The nanobody covered a mostly helical face of an isopropylmalate dehydrogenase-like domain-containing protein from Chloroflexota, where exposed charges lay among small nonpolar patches, with a loop and a strand at the edges.

Target sequence: MKLNRQRPWTIVVMEGDQTGQELLEEALRVLDPGVTRVPIRFLRFDLSLENRRRTRNGVVIEAAEAMKEAGLGLKAATITPEDPSDVGSPNALLREHIDGMER

Starting nanobody: QVQLQESGGGLVQAGGSLRLSCAVSGITASESIMYWYRQAPGKQRELVAIINSNGYTDYADSAKGRFTISRDNTKNTVYLQMDNLKPEDTAVYYCNAFRRLRHYWGQGTQVTVSS

Predicted starting complex, target first:
Amino acid sequence: MKLNRQRPWTIVVMEGDQTGQELLEEALRVLDPGVTRVPIRFLRFDLSLENRRRTRNGVVIEAAEAMKEAGLGLKAATITPEDPSDVGSPNALLREHIDGMER
Amino acid sequence: QVQLQESGGGLVQAGGSLRLSCAVSGITASESIMYWYRQAPGKQRELVAIINSNGYTDYADSAKGRFTISRDNTKNTVYLQMDNLKPEDTAVYYCNAFRRLRHYWGQGTQVTVSS
């Protein structure tokens, strides 16, 4: 067996809400290292509405930082609350923190 | 290595103010996501405030309008100014940094607000 210096692939997993999370879990089953025989490390961030509220979007910013390092990610669909004073959509915040850090 | 040291806690009367400090070493606070959490006896730890490297800040509903998170980059220190304190603010307050995909915790500082 050839040992190469390949590090495991890190995939950022941005967990979401309801049916979006269910679909993500099915995708993760296909990517499981026991199935693919590839050393994949999942780095999970809970972007569910409840946790976005609990962390005041802190978890979204953490996921954005992880994405900048890993370069690969999977995101489930998330609920956007109607109240503009609530946590909003994580998608815009993710895009802003990933792109805005470039400068 | 990485150390976070909280200070500034103590006993204060309701309506009073305190400023908590978190001295950070081993990492740069201005390049980290910095948090204040608190934990009252028998309760789960809860977020109080967040400040990230871009200066974005936010607060738990219980803290909005009364607490202010800030950062002094020359001292590598994060602060929590707590005004109009209430007995329900009584808790151990923890500083936390998220840097290079790891969370670092301080030991906590006790804040006690008497009526």
């Amino acid at each position: 067996m050839k040992l190469n210096r390949q590090r495991p692939w890190t995939i950022v997993v941005m967990e979401g809400d309801q049916t979006g999370q269910e679909l993500l879990e099915e995708a993760l089953r296909v990517l499981d290292p026991g199935v693919t025989r590839v050393p994949i490390r999942f780095l999970r961030f809970d972007l569910s509405l409840e946790n976005r509220r609990r962390t005041r979007n802190g978890v979204v910013i953490e996921a954005a930082e992880a994405m900048k390092e890993a370069g690969l990610g999977l995101k489930a669909a998330t609920i956007t609350p109607e109240d503009p004073s609530d946590v909003g959509s994580p998608n815009a915040l993710l895009r802003e923190h990933i792109d805005g850090m470039e400068r | 290595q990485v150390q976070l040291q909280e200070s500034g806690g103590g006993l204060v009367q309701a309506g009073g103010s305190l400023r908590l400090s978190c001295a950070v070493s081993g990492i740069t606070a201005s390049e980290s996501i910095m948090y204040w959490y608190r934990q009252a006896p028998g309760k789960q730890r809860e977020l109080v405030a967040i400040i990230n490297s871009n200066g974005y800040t936010d607060y738990a509903d219980s803290a909005k309008g009364r607490f202010t998170i800030s950062r002094d980059n020359t001292k590598n220190t994060v602060y929590l100014q707590m005004d109009n304190l209430k007995p329900e603010d009584t808790a151990v307050y923890y500083c936390n940094a998220f840097r290079r995909l790891r969370h670092y915790w301080g030991q906590g500082t006790q804040v006690t607000v008497s009526s």

Residues are numbered sequentially along each chain, without an antibody numbering scheme. All structures and outcomes here were computed rather than measured, so every statement about binding is a prediction from a modeled interface.

At the start, the binder's Y35 and H103 hydrogen-bonded to target E62, and its I33 and Y56 rested against target I61. Binder N52 hydrogen-bonded to target H97, while binder D58 and D61 formed salt bridges with target R56. Each variant was built from, and compared with, the best design so far, called the template. All swaps were in the binder.

The first variant, N54->I/R100->H, ranked better and became the template. In CDR2, N54 had only grazed target H97 and M101, whereas isoleucine settled against H97. Position 100 in CDR3 remained at the fringe of target E69, and binder Y35 gained contact with target G58. A nonpolar side chain covering the histidine ring was a plausible source of the gain, although the swaps were not tested separately.

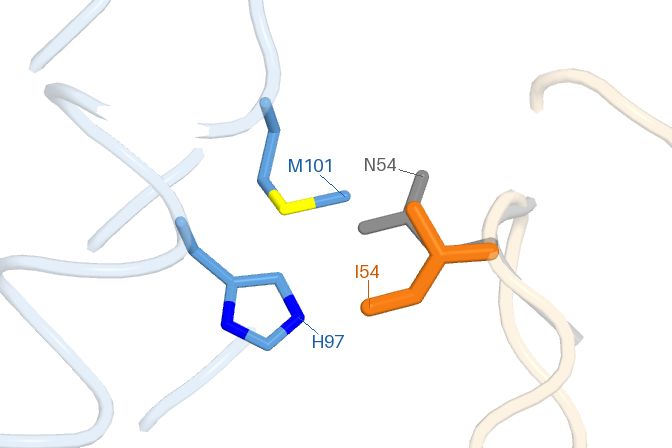
N54->I beside target H97 and M101, with the old side chain in gray, the new one in orange and target residues in blue. These views use one predicted model apiece and draw its polar contacts as dashes; some don't hold up in repeat predictions, and the text doesn't count them.

S53->R/D58->N, both in CDR2, was predicted to strengthen binding and was carried forward. Serine had made no lasting contact, but arginine formed a salt bridge with target E65 and hydrogen bonds to the backbone of target H97 and G100. N58 traded the aspartate's salt bridge with target R56 for a bond to that residue's backbone. Binder I50 gained contact with the same arginine, while binder Y59 lost its bond to it. The long reach of R53 may have outweighed the losses.

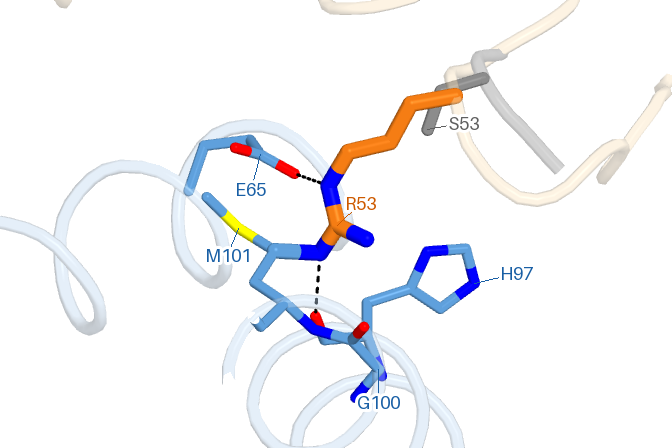
S53->R with target E65, H97, G100 and M101.

In CDR3, F98->W/L101->A was computed to be highly unfavorable. F98 had lain against target E62, and L101 against target A66 and E69. The variant could not be placed reliably on the target, so its own contacts were unknown. A larger ring may have crowded the site, or alanine may have left the helix uncovered.

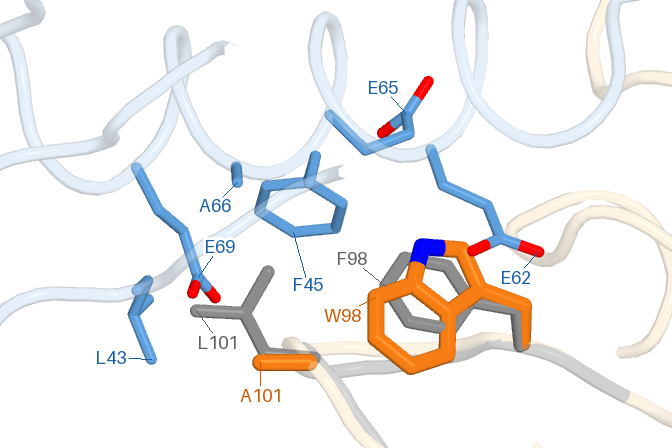
F98->W/L101->A laid onto the template's pose, near target F45, E62, A66 and E69.

Y56->F/H103->T ranked far worse, with no dependable binding position. Y56 in CDR2 had bonded to the backbone of target R56 and covered target I61, L93 and H97, while H103 in CDR3 had bonded to target E62. Phenylalanine kept the ring but lacked the hydroxyl, and threonine had less reach than histidine, so two polar links may have gone at once.

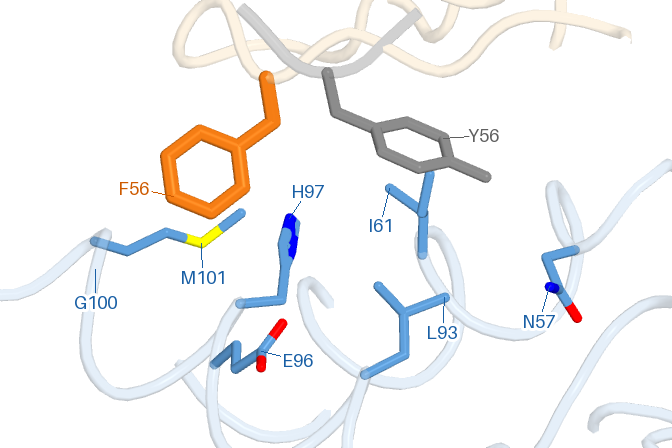
Y56->F among target N57, I61, L93 and H97.

N52->H/F98->D was expected to hurt badly, and the model could not settle on a complex. N52 in CDR2 had touched target I61 and bonded to target H97, in a space that might not have suited a ring. Aspartate at 98 would have replaced an aromatic contact with a negative charge beside target E62, a likely source of repulsion.

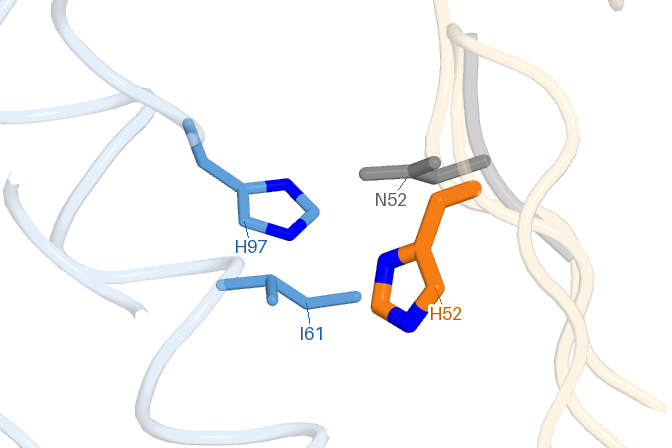
N52->H laid onto the template's pose, beside target I61 and H97.

Y35->S/Y59->F was predicted to weaken binding greatly and gave no trustworthy arrangement. Y59 in CDR2 had only brushed target R56, but Y35 in CDR1 had hydrogen-bonded to target E62. Serine also carries a hydroxyl, though probably too near the backbone to span that gap, which made it the likelier cause.

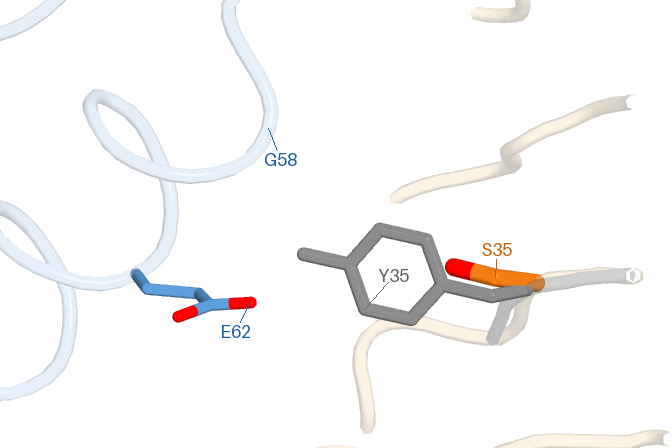
Y35->S laid onto the template's pose, with target G58 and E62.

The single swap G55->R in CDR2 was computed to be favorable, giving a new template. Glycine had made no steady contact, whereas arginine hydrogen-bonded to the backbone of R103, the target's last residue. Binder I54 also gained contact with target M101, and binder Y56 lost its bond to the backbone of target R56. The benefit could be assigned to this swap, and probably came from extending the interface to the target's tail.

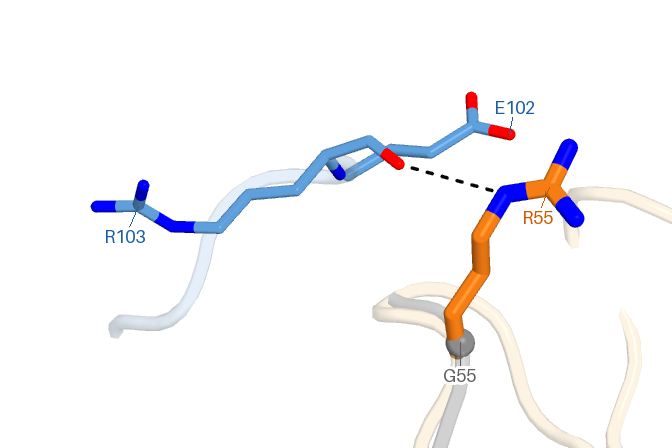
G55->R next to target E102 and R103.

N52->S/R53->D ranked about the same, so the template stayed. Serine preserved the hydrogen bond to target H97 and the contact with target I61. R53 had paired with target E65 while lying near the like charge of target K68. Aspartate reversed this, pairing with K68 and lying near E65, and gave up the arginine's backbone bonds. Binder Y56 gained a bond to target N57. With both charges on offer, this part of the helix apparently accepted either sign, at least with serine at 52.

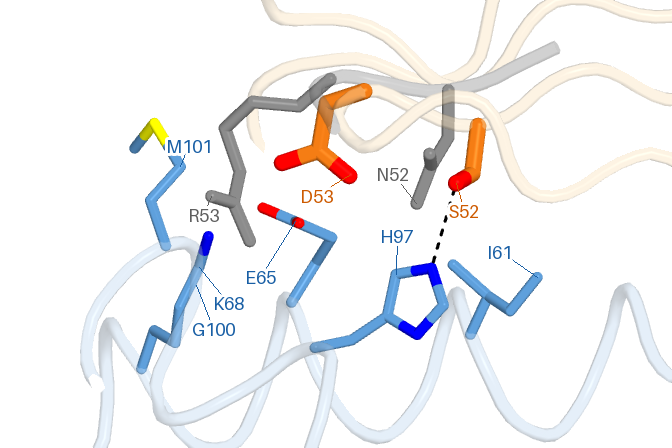
N52->S/R53->D with target I61, E65, K68 and H97.

R55->H/Y56->Q was computed to be strongly unfavorable. Histidine lost the bond to the backbone of target R103 and found no replacement. Glutamine only skimmed target E96 and H97, where tyrosine had covered I61, L93 and H97. Binder N52 also lost its bond to target H97. The shorter reach at 55 and the missing ring at 56 together seemed to loosen CDR2.

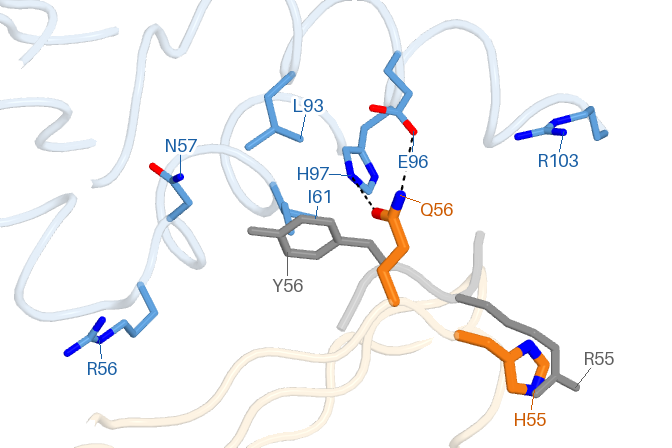
R55->H/Y56->Q with target I61, L93, E96, H97 and R103.

I54->Q/F98->L ranked far worse, and its position on the target was uncertain. In the template, I54 nestled among target E96, H97, G100, M101 and E102, and F98 touched target F45 and E62. Glutamine put a polar group into the first site and leucine removed the flat ring from the second, so either could have been responsible.

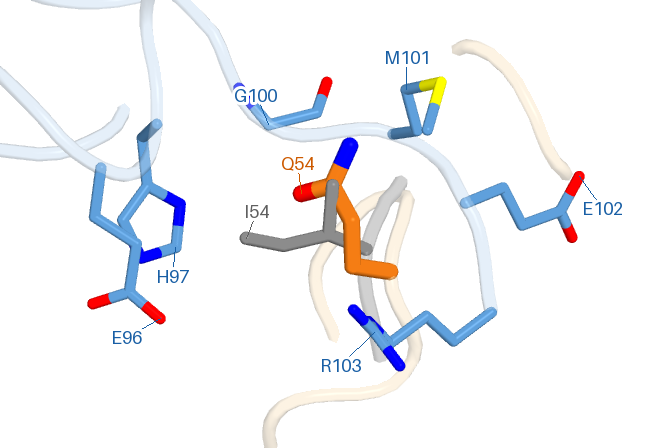
I54->Q laid onto the template's pose, among target E96, H97, G100, M101 and E102.

Y35->R/F98->V was expected to hurt severely and yielded no credible complex. Arginine might in principle have replaced the tyrosine's hydrogen bond to target E62 with a salt bridge. However, the variant removed both aromatic rings beside that glutamate, and valine had less reach toward target F45. Complementary charge was apparently not enough when the shape changed so much.

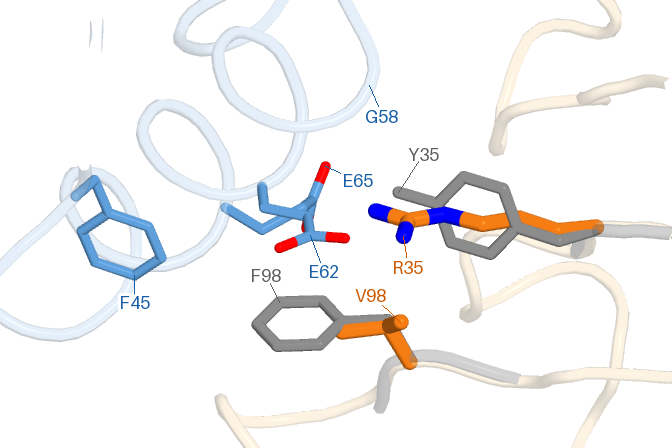
Y35->R/F98->V laid onto the template's pose, near target F45, G58, E62 and E65.

I54->L/F98->R was also predicted to weaken binding sharply, with no reliable placement. Leucine kept the nonpolar character beside target H97 but moved the branch point, while arginine offered target E62 a charge in place of a ring. The repeated losses on replacing F98 suggested that phenylalanine fitted particularly well, though a second swap had always accompanied them.

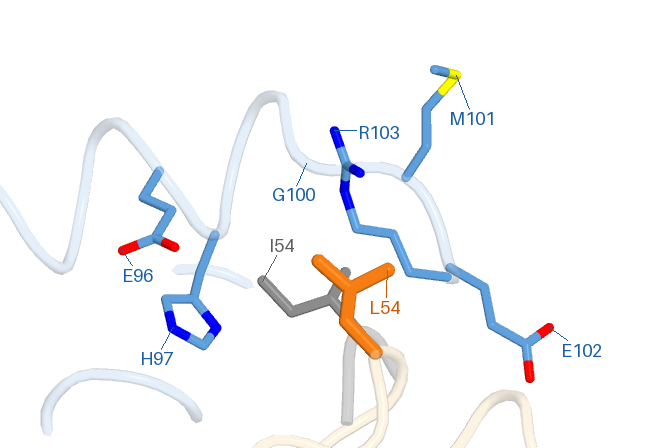
I54->L laid onto the template's pose, with target E96, H97, G100 and M101.

N52->Q/R53->H ranked far worse. Glutamine kept the bond to target H97 and added one to target E65. Histidine, however, hardly reached E65 and lost the arginine's salt bridge and backbone bonds, without pairing with target K68 as aspartate had. Binder I54 also lost contact with target E96 and H97, suggesting that the longer side chain at 52 or the ring at 53 had displaced the loop.

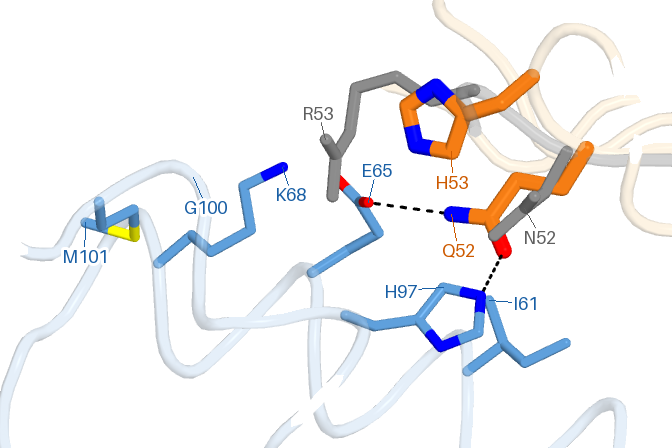
N52->Q/R53->H with target I61, E65, K68 and H97.

E31->R/N52->D was expected to help, and both swaps entered the template. E31 in CDR1 had made no stable contact, whereas arginine lay along target E102 and formed a salt bridge with it. Aspartate, close to asparagine in size, kept the bond to target H97 and also rested against it. Binder N73 in the framework gained a bond to the backbone of target R103, although binder I54 lost target M101 and binder F98 lost target F45. The new charge pair offered a reasonable explanation, but it was not tested alone.

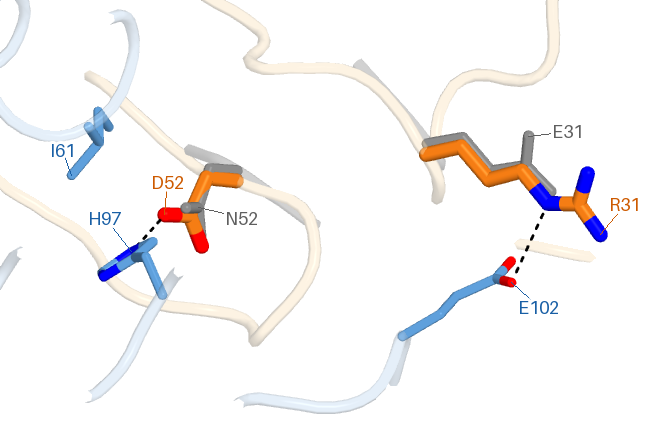
E31->R/N52->D with target I61, H97 and E102.

R53->S/H100->R, which restored two starting residues, was computed to be unfavorable. R53 had by then linked target E65, H97, G100, E102 and R103, while serine made only a glancing contact with E65. Binder S30 and N73 lost their bonds to the target's tail as well. Position 100 merely went from faint contact with target E69 to no steady contact, so the shortening at 53 probably mattered more.

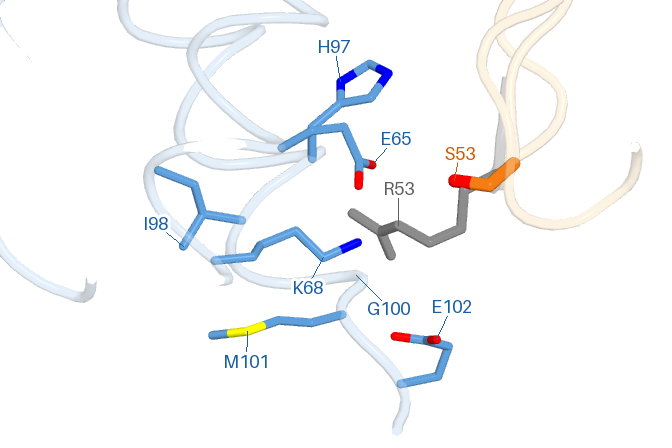
R53->S with target E65, K68, H97, G100 and E102.

The single swap D52->Y ranked worse. Tyrosine still touched target I61 and H97, but its hydrogen bond went to target E65 instead of H97. Binder R53 gained a salt bridge with target E102 and binder F98 regained target F45, while binder S30 and R31 no longer rested against E102. As with glutamine, a larger residue here found a new partner, but probably at the cost of its neighbors' fit.

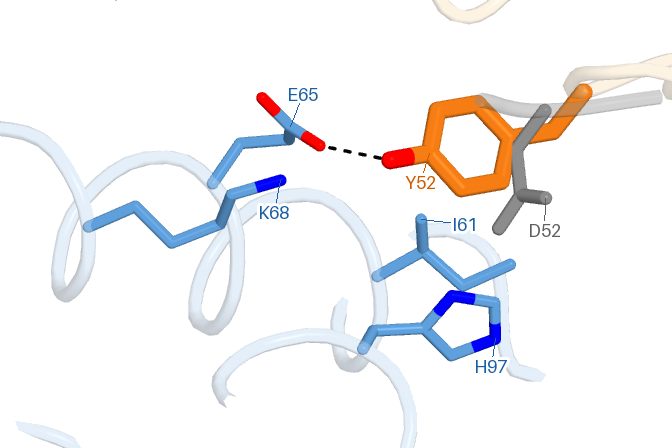
D52->Y with target I61, E65, K68 and H97.

Y35->M/Y56->E was predicted to weaken binding by a wide margin, and no convincing complex emerged. Methionine could not reproduce the hydroxyl's bond to target E62. Glutamate would have put a charge where the ring of Y56 had covered target I61, L93 and H97, a largely nonpolar patch. Either change could have explained the result.

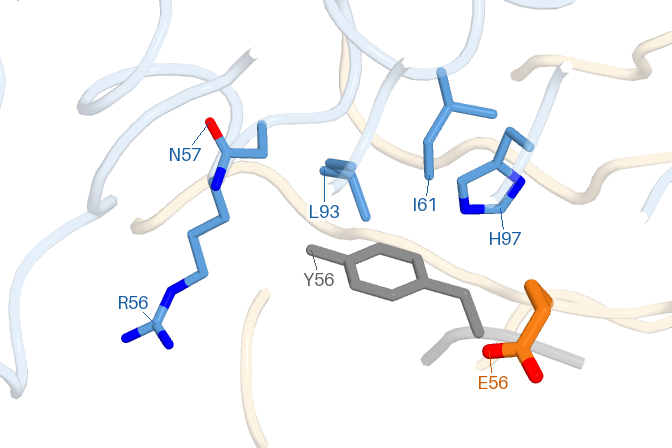
Y56->E near target R56, I61, L93 and H97.

The best design overall was therefore the template left by E31->R/N52->D. It carried E31->R/N52->D/S53->R/N54->I/G55->R/D58->N/R100->H, ranked far better than the start, and had a confidently predicted interface.

Final nanobody: QVQLQESGGGLVQAGGSLRLSCAVSGITASRSIMYWYRQAPGKQRELVAIIDRIRYTNYADSAKGRFTISRDNTKNTVYLQMDNLKPEDTAVYYCNAFRHLRHYWGQGTQVTVSS

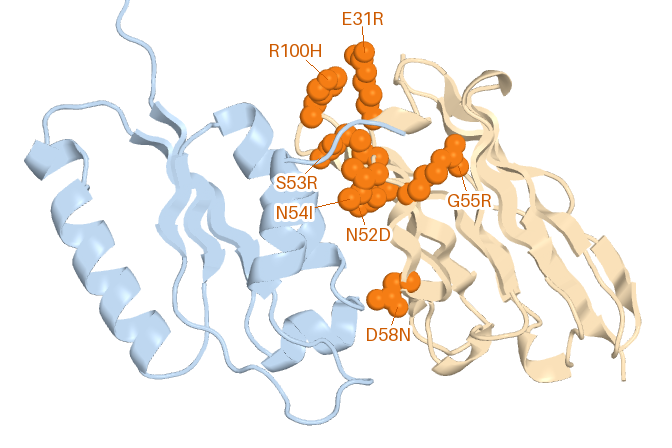
The whole final complex, with the target in pale blue, the binder in pale orange and the side chains that differ from the start as orange spheres.

The predictions favored a binder that preserved the contacts around target I61 and E62 while reaching out to the target's tail. Target E62 was served by hydrogen bonds from binder Y35 and H103, with binder F98 alongside. Target I61, L93 and H97 suited the ring of binder Y56, and target E96, H97 and G100 suited the nonpolar I54. Binder position 52 favored a small polar side chain bonded to target H97, such as aspartate, asparagine or serine. At the edge, binder N58 and D61 held target R56.

Long, positive side chains were favored at binder positions 31, 53 and 55, where they reached target E102, E65 and the backbone of the tail. Only the arginine at 55 was introduced alone, and aspartate was tolerated at 53 together with serine at 52. The predictions argued against bulk at 52 and against side chains at 53 that lost the charge pairing. They also argued against replacing binder Y35, Y56 or F98, even with similar residues, although that evidence came entirely from paired swaps.